Substitutions in a nanobody directed at a Mesorhizobium DUF982 protein

A binder at this site must cover a largely helical surface where aromatic and aliphatic side chains lie close to acidic ones. The chemical problem is to bury the nonpolar groups without stranding a charge away from water. The target is a DUF982 domain-containing protein from Mesorhizobium sp. Root552, and the binder is a 113-residue nanobody. Every structure and binding outcome described here is computed, not measured.

Target sequence: MGVPFVAAEVIMKLFSTSIWVKDVEFGVRPLGSLEEAQLFLDEWPQDRRGPFYYLAAQAIGIAQREQIRPDEARDALVAFLENEGILAEATIVL

Starting nanobody: QVQLQESGGGLVQAGGSLRLSCAASGNISSGSIMGWYRQAPGKEREFVAAITRVGLTQYADSVKGRFTISRDNAKNTVYLQMNSLKPEDTAVYYCASRRQQYWGQGTQVTVSS

Co-folded model of the target and the binder:
């Protein structure tokens, strides 16, 4: 008897709306979940991790532990992206 | 449009305390991160503290353990309790909201030795 299967979307915690991030390779890219946000933050250069980075990382981590809602962590992530000048408008994808 | 008004600055002796307030008016969207920055004469503006709507905080290393940021969401007001003040804390303190383009006019804090 194996371990029960858990569908990927059950373990992903979604933002109510995606965050659009400016990207040198693709123009813009979406962050739609706590997992995508965590991966983005994990790859952020260590020498560019200021107070808003750590606020966002803290909020994402707490949200993944279900201590706050995903959208409450989304707010801190948006502030970090805005502080870094890479927050994009969704309507410019064309 | 957001308007921010700081208050509570003044002259205090080293080791003393002050409490700054920042009243926000206008349409502050959900998720607004509020914070404090300061600028001493001849220096660049520097980050002091930030707080999320749900109360998560971050501080500059130079103020950790001495300053406490808090907010009252019902009053749209953010506070900075400054304890164990040092002459190096002398600056104009600015309240800011998440888009950085919303700044208050600043309040002077002067700490005498």
């Amino acid at each position: 008897m194996g371990v029960p299967f858990v569908a990927a979307e059950v373990i992903m915690k979604l933002f109510s709306t995606s965050i659009w991030v400016k990207d040198v390779e693709f123009g813009v890219r979406p962050l739609g979940s706590l997992e995508e946000a965590q991966l983005f933050l994990d790859e952020w250069p260590q020498d560019r991790r200021g107070p808003f980075y750590y606020l966002a990382a803290q909020a994402i981590g707490i949200a993944q532990r279900e201590q706050i809602r995903p959208d409450e962590a989304r707010d801190a992530l948006v502030a970090f992206l805005e502080n870094e000048g890479i927050l994009a408008e969704a309507t410019i994808v064309l | 449009q957001v308007q921010l008004q700081e208050s509570g600055g003044g002259l205090v002796q080293a080791g003393g305390s002050l409490r700054l307030s920042c009243a926000a008016s206008g349409n502050i969207s959900s998720g607004s991160i509020m914070g404090w920055y300061r600028q001493a004469p001849g220096k660049e503006r520097e980050f002091v503290a930030a707080i999320t709507r749900v109360g998560l905080t971050q501080y500059a290393d130079s103020v950790k353990g001495r300053f406490t940021i808090s907010r009252d969401n019902a009053k749209n007001t953010v506070y900075l309790q400054m304890n164990s003040l040092k002459p190096e804390d002398t600056a104009v303190y600015y309240c800011a909201s998440r888009r950085q383009q919303y700044w208050g006019q600043g309040t002077q804090v002067t700490v005498s030795s």

Residues are numbered sequentially along each chain, not by an antibody scheme. In the starting model, the binder's CDR2 and framework residue F47 lie against the target stretch from P51 to I62, with binder V54 reaching target E72. CDR1 meets target A79, and CDR3 meets target E82 and N83. Each variant is built on the current lead, initially this design, and compared with it.

The first variant carries L56→A in CDR2, where the leucine rests against target Q58, A59 and I62. The substitution is predicted to impair binding. No reliable pose emerges, but a methyl group is probably too short to cover the patch that leucine fills.

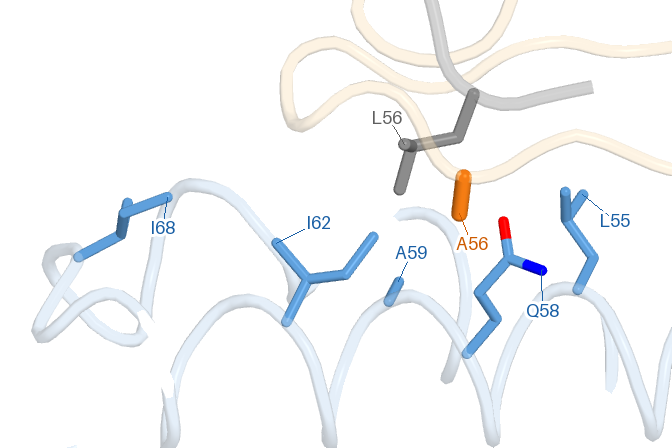
L56→A near target Q58, A59 and I62, with the old side chain in gray, the new one in orange and target residues in blue. Only one of the repeated predictions is pictured each time, with dashes for its possible hydrogen bonds; the discussion ignores those that don't recur across predictions.

L56→A is next paired with R98→L, replacing both that leucine and a CDR3 arginine that grazes target V78 and E82. Predicted affinity is much lower. The pose is again uncertain. Since the loss exceeds that of L56→A alone, leucine at 98 appears to add a cost in this background.

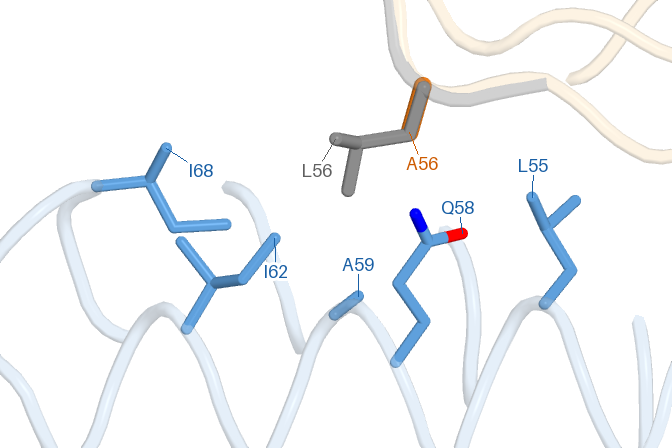
L56→A near target Q58, A59 and I62, with the variant superimposed on the earlier design's pose.

S30→K and T52→L alter a CDR1 serine with no lasting target contact and a CDR2 threonine that touches target L55. The calculation shows no clear preference, and the starting design remains the current lead. K30 stays off the target, L52 reaches target A76 as well as L55, and binder Q58 gains a hydrogen bond to target Q58. These additions bring no evident net benefit.

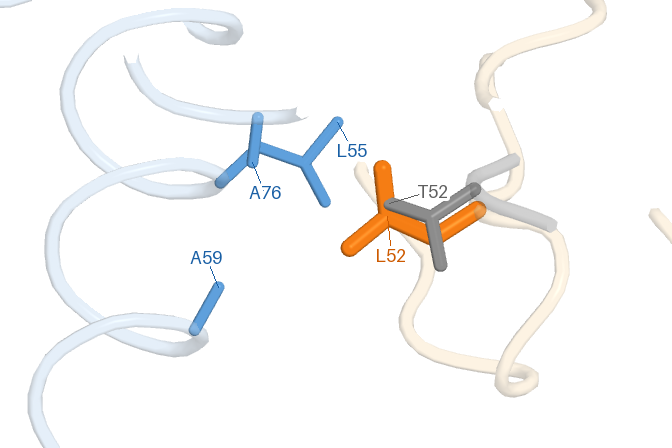
T52→L beside target L55, A59 and A76.

R99→G removes a CDR3 arginine that lies against target E82, forming a salt bridge and a backbone hydrogen bond with it. This variant comes out ahead in the prediction and becomes the current lead. G99 only brushes E82, so the contacts do not explain the gain. An exposed salt bridge may be worth little, and glycine may let the loop settle more comfortably.

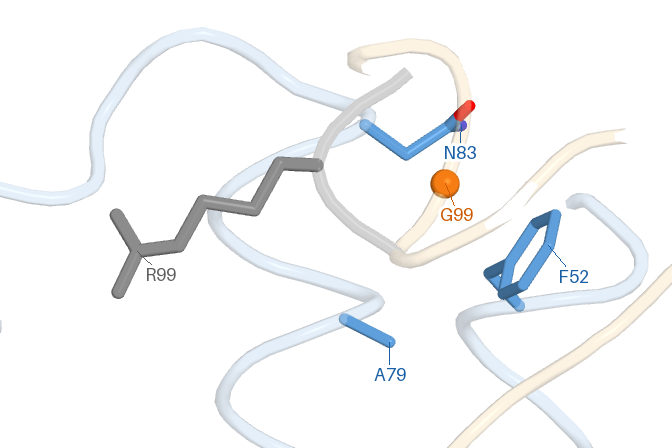
R99→G near target F52, A79 and N83, with the previous binder superimposed on the new pose.

In the current lead, CDR1 residue I33 lies across target D75, A76 and A79, while G99 skims target E82. Combining I33→S with G99→D is predicted to diminish binding sharply. The model gives no dependable pose. Serine would surrender nonpolar cover of the alanines, and aspartate would bring negative charge near E82, so either could be responsible.

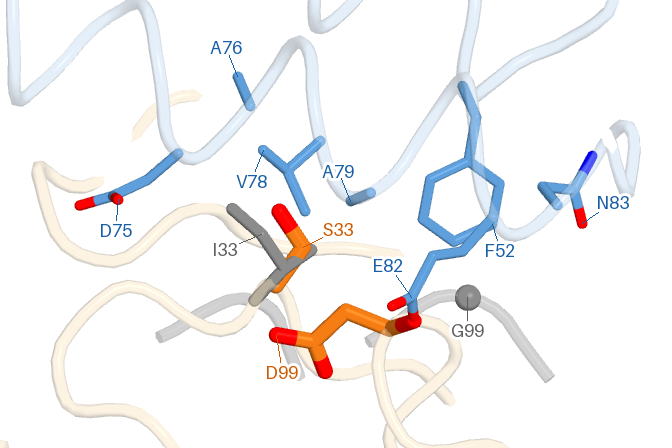
I33→S and G99→D near target D75, A76, A79 and E82.

V54→T and L56→F change the CDR2 valine that touches target E72 and the leucine over target Q58, A59 and I62. The pair is strongly disfavored by the calculation. Without a trustworthy pose, the cause is open: the phenyl ring may be too bulky for the patch, or the threonine hydroxyl may be poorly placed where a methyl group sat.

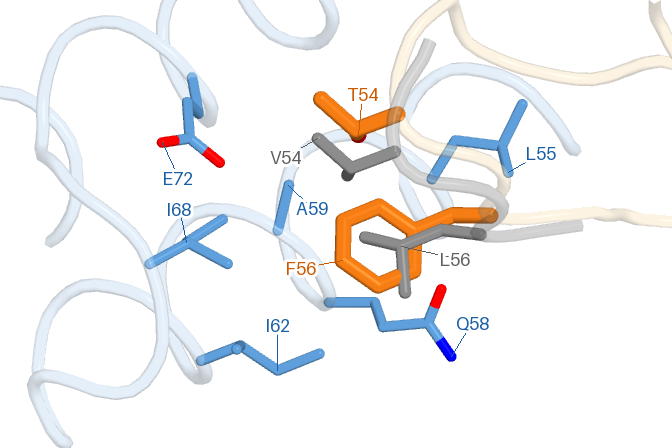
V54→T and L56→F near target Q58, A59, I62 and E72.

L56→P replaces the same leucine, again in contact with target Q58, A59 and I62. The variant comes out behind in the prediction. Proline keeps Q58 and I62 but misses A59, and the contacts of binder I33 with target D75 and binder V54 with target E72 disappear. Its short, constrained ring probably covers less of the patch and shifts the loop.

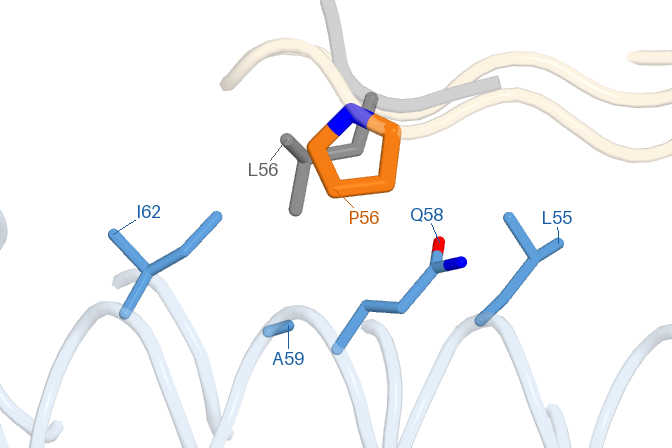
L56→P beside target L55, Q58, A59 and I62.

T52→L is then examined alone, replacing the threonine that touches target L55. Predicted affinity is essentially unchanged, and threonine is retained. Leucine again extends to target A76, but binder I33 loses its contacts with target D75 and A76. The larger side chain may simply take over surface that a neighbor already covered.

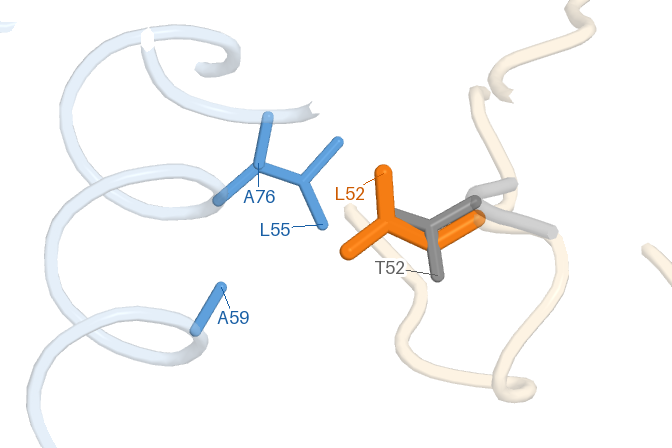
T52→L with target L55, A59 and A76.

I33→Y with G99→Q enlarges both the residue over target D75, A76 and A79 and the one at the edge of target E82. Together they are predicted to impair binding severely. No pose can be assigned with confidence. Tyrosine may not fit so close to the helix, or glutamine may restrict a loop that benefits from glycine, but the two effects cannot be separated.

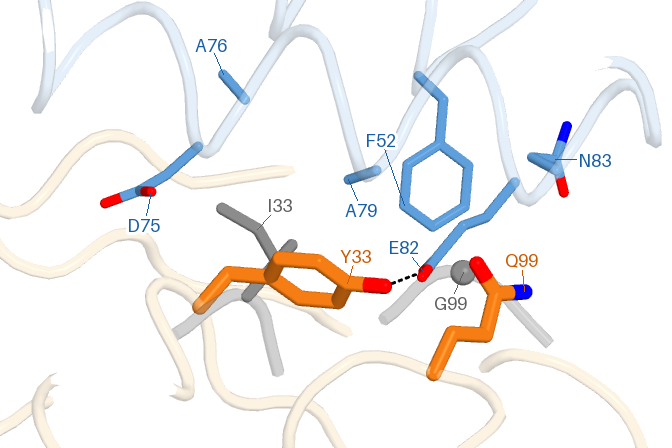
I33→Y and G99→Q near target D75, A76, A79 and E82.

S32→K and R98→P replace a CDR1 serine that touches target D75 and an arginine that now lies against target E82. The combination is predicted to boost binding, and both substitutions pass into the current lead. K32 keeps the contact with D75 and adds a salt bridge, while P98 sits against target F52 and A79. Charge pairing and a compact ring on nonpolar surface are both plausible contributions, though neither is tested alone.

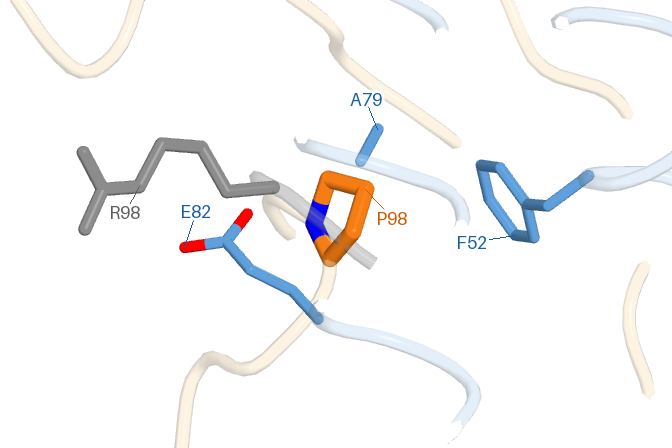
R98→P with target F52, A79 and E82.

The next variant combines S30→L, at a serine still without a stable target contact, and L56→I, at a leucine that now touches target A59 and I62. Predicted affinity is higher, making this the current lead. L30 makes no steady contact, whereas I56 spans target Q58, A59 and I62. The branching of isoleucine may suit this patch better, although an indirect effect of L30 cannot be excluded.

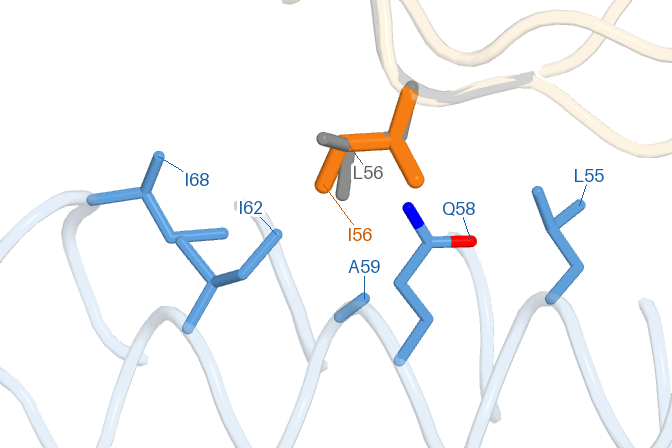
L56→I beside target Q58, A59 and I62.

Binder Q58 lies against target Y54 and L55 and hydrogen-bonds to target Q58, while binder Q100 has no persistent contact here. Q58→E with Q100→G comes out level in the prediction and is not carried forward. E58 keeps L55 and the hydrogen bond but trades Y54 for target P51, and the backbone of binder T57 gains a hydrogen bond to target Q58. G100 stays clear of the target. The changes look like an even exchange.

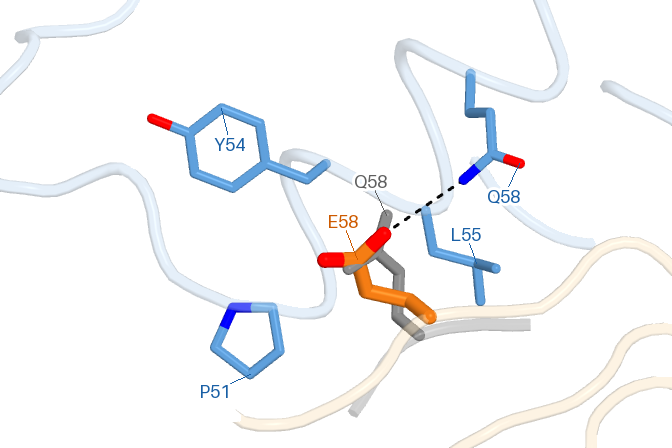
Binder Q58→E among target P51, Y54, L55 and Q58.

Q58→E is also made alone, replacing the glutamine that contacts target Y54, L55 and Q58. It is neither favored nor disfavored by the calculation, so glutamine stays. Glutamate touches target P51, Y54 and L55 but lacks the hydrogen bond to target Q58, which instead bonds to the binder T57 backbone. Binder I33 loses target A76. The similar shapes of glutamine and glutamate may matter more here than their charge.

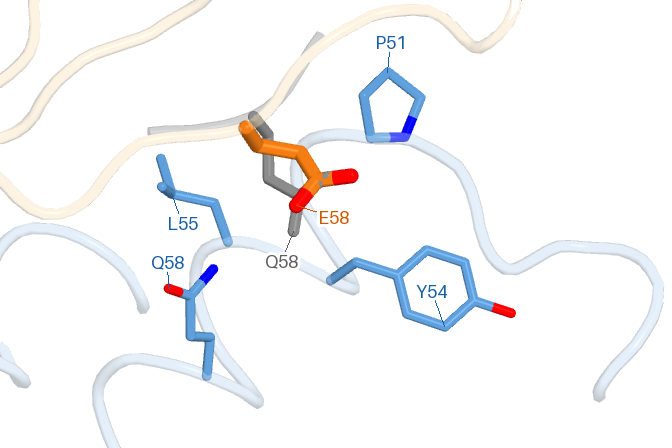
Binder Q58→E alone, with target P51, Y54, L55 and Q58.

Q101→K changes a CDR3 glutamine that has no regular contact with the target. Predicted binding holds steady, and the current lead is kept. Lysine likewise finds no partner, so its charge is probably too remote to matter.

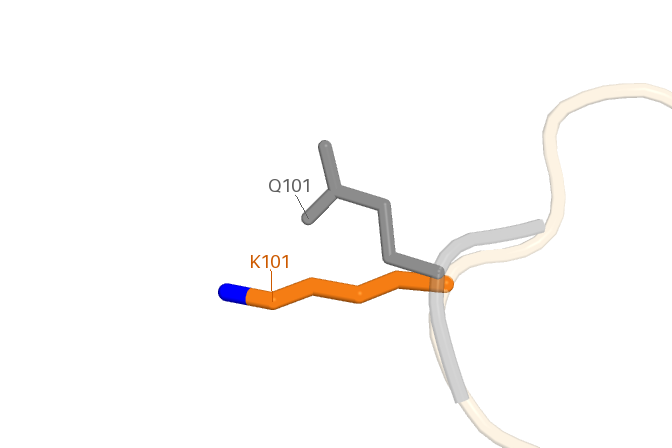
Q101→K, with no target residue near enough to be drawn.

I56→E exchanges the isoleucine over target Q58, A59 and I62 for an acid. The variant falls far behind in the prediction. No credible pose results. A carboxylate pressed onto this largely nonpolar patch would give up water without gaining a countercharge, which likely explains the loss.

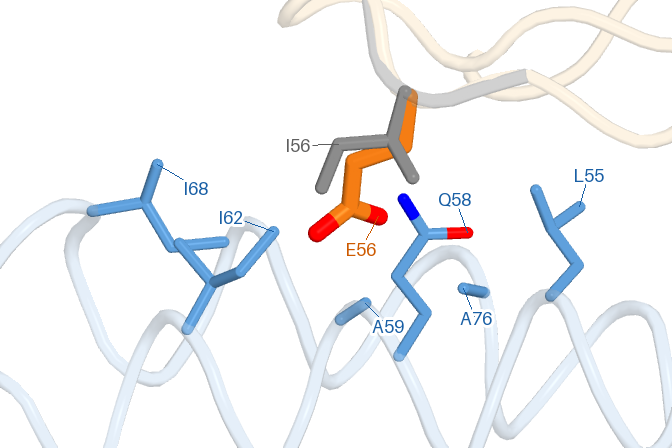
I56→E near target Q58, A59 and I62, with the variant superimposed on the earlier design's pose.

V54→K and P98→R replace the valine at target E72 and the proline against target F52 and A79. This pair is predicted to diminish binding greatly. K54 forms a salt bridge with E72 and touches target I68, and R98 keeps F52 and hydrogen-bonds to target N83. However, position 98 loses A79, and binder I33 loses target A76 and A79. The new polar contacts apparently fail to repay the lost nonpolar ones.

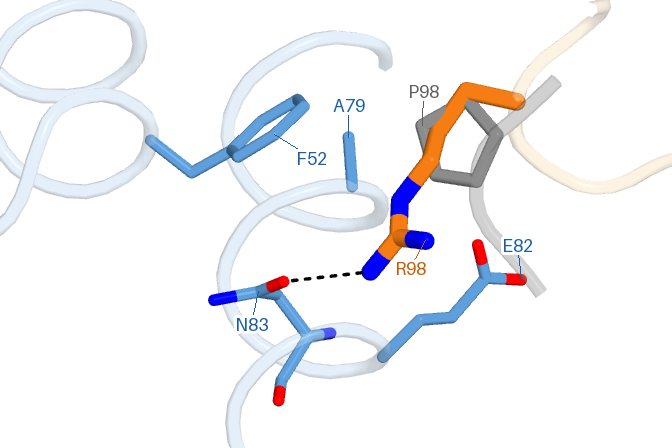
P98→R near target F52, A79, E82 and N83.

P98→R is also combined with G99→A, altering the proline on target F52 and A79 and the glycine that grazes target E82. Predicted affinity is lower. R98 touches target F52 and N83 but not A79, A99 has no stable contact, and binder I33 loses target A76. Both variants that restore arginine thus uncover part of this helix, which suggests a role for proline, although each contains a second substitution.

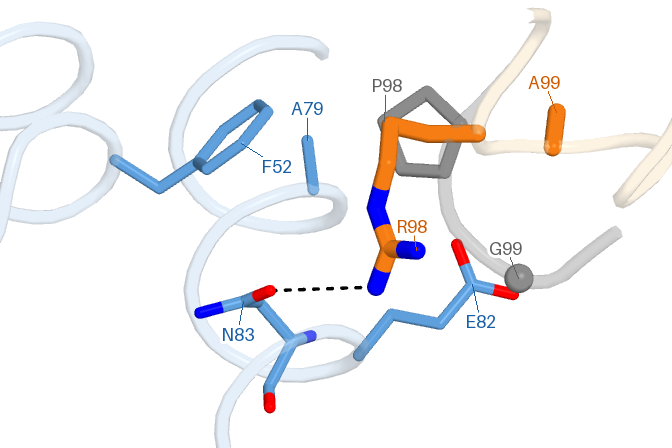
P98→R and G99→A near target F52, A79, E82 and N83.

The best design overall carries S30→L, S32→K, L56→I, R98→P and R99→G. It comes out far ahead of the starting nanobody in the prediction, and its interface is modelled with confidence.

Final nanobody: QVQLQESGGGLVQAGGSLRLSCAASGNISLGKIMGWYRQAPGKEREFVAAITRVGITQYADSVKGRFTISRDNAKNTVYLQMNSLKPEDTAVYYCASPGQQYWGQGTQVTVSS

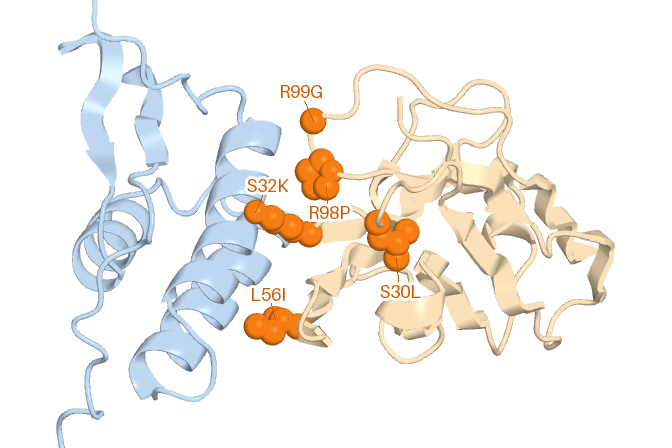
The final complex, with the target in pale blue, the binder in pale orange and side chains that differ from the start as orange spheres.

For this target, the predictions favor compact nonpolar side chains fitted closely to the helices. Binder position 56, over target Q58, A59 and I62, does best with a branched aliphatic residue: leucine serves, and the best design has isoleucine. Alanine, proline and especially glutamate are disfavored there, as is phenylalanine when paired with V54→T. Binder I33 covers target D75, A76 and A79, and the paired variants that make it serine or tyrosine fare very poorly in the calculation. Binder P98 joins it at A79 and shares target F52 with binder F47 and A50, which were never varied. Binder V54 lies against target E72, and neither variant replacing it is favored.

Glycine is preferred to arginine at binder position 99. Position 52 accepts threonine or leucine against target L55, position 58 accepts glutamine or glutamate, and positions 30, 100 and 101 make no steady contact in the best design. Lysine at 32, paired with target D75, belongs to a favored combination, but the salt bridge to E82 is dispensable and the one to E72 appears in a strongly disfavored variant. The predictions therefore favor adding charge only where close nonpolar contact with target F52, A59, I62, A76 and A79 is preserved.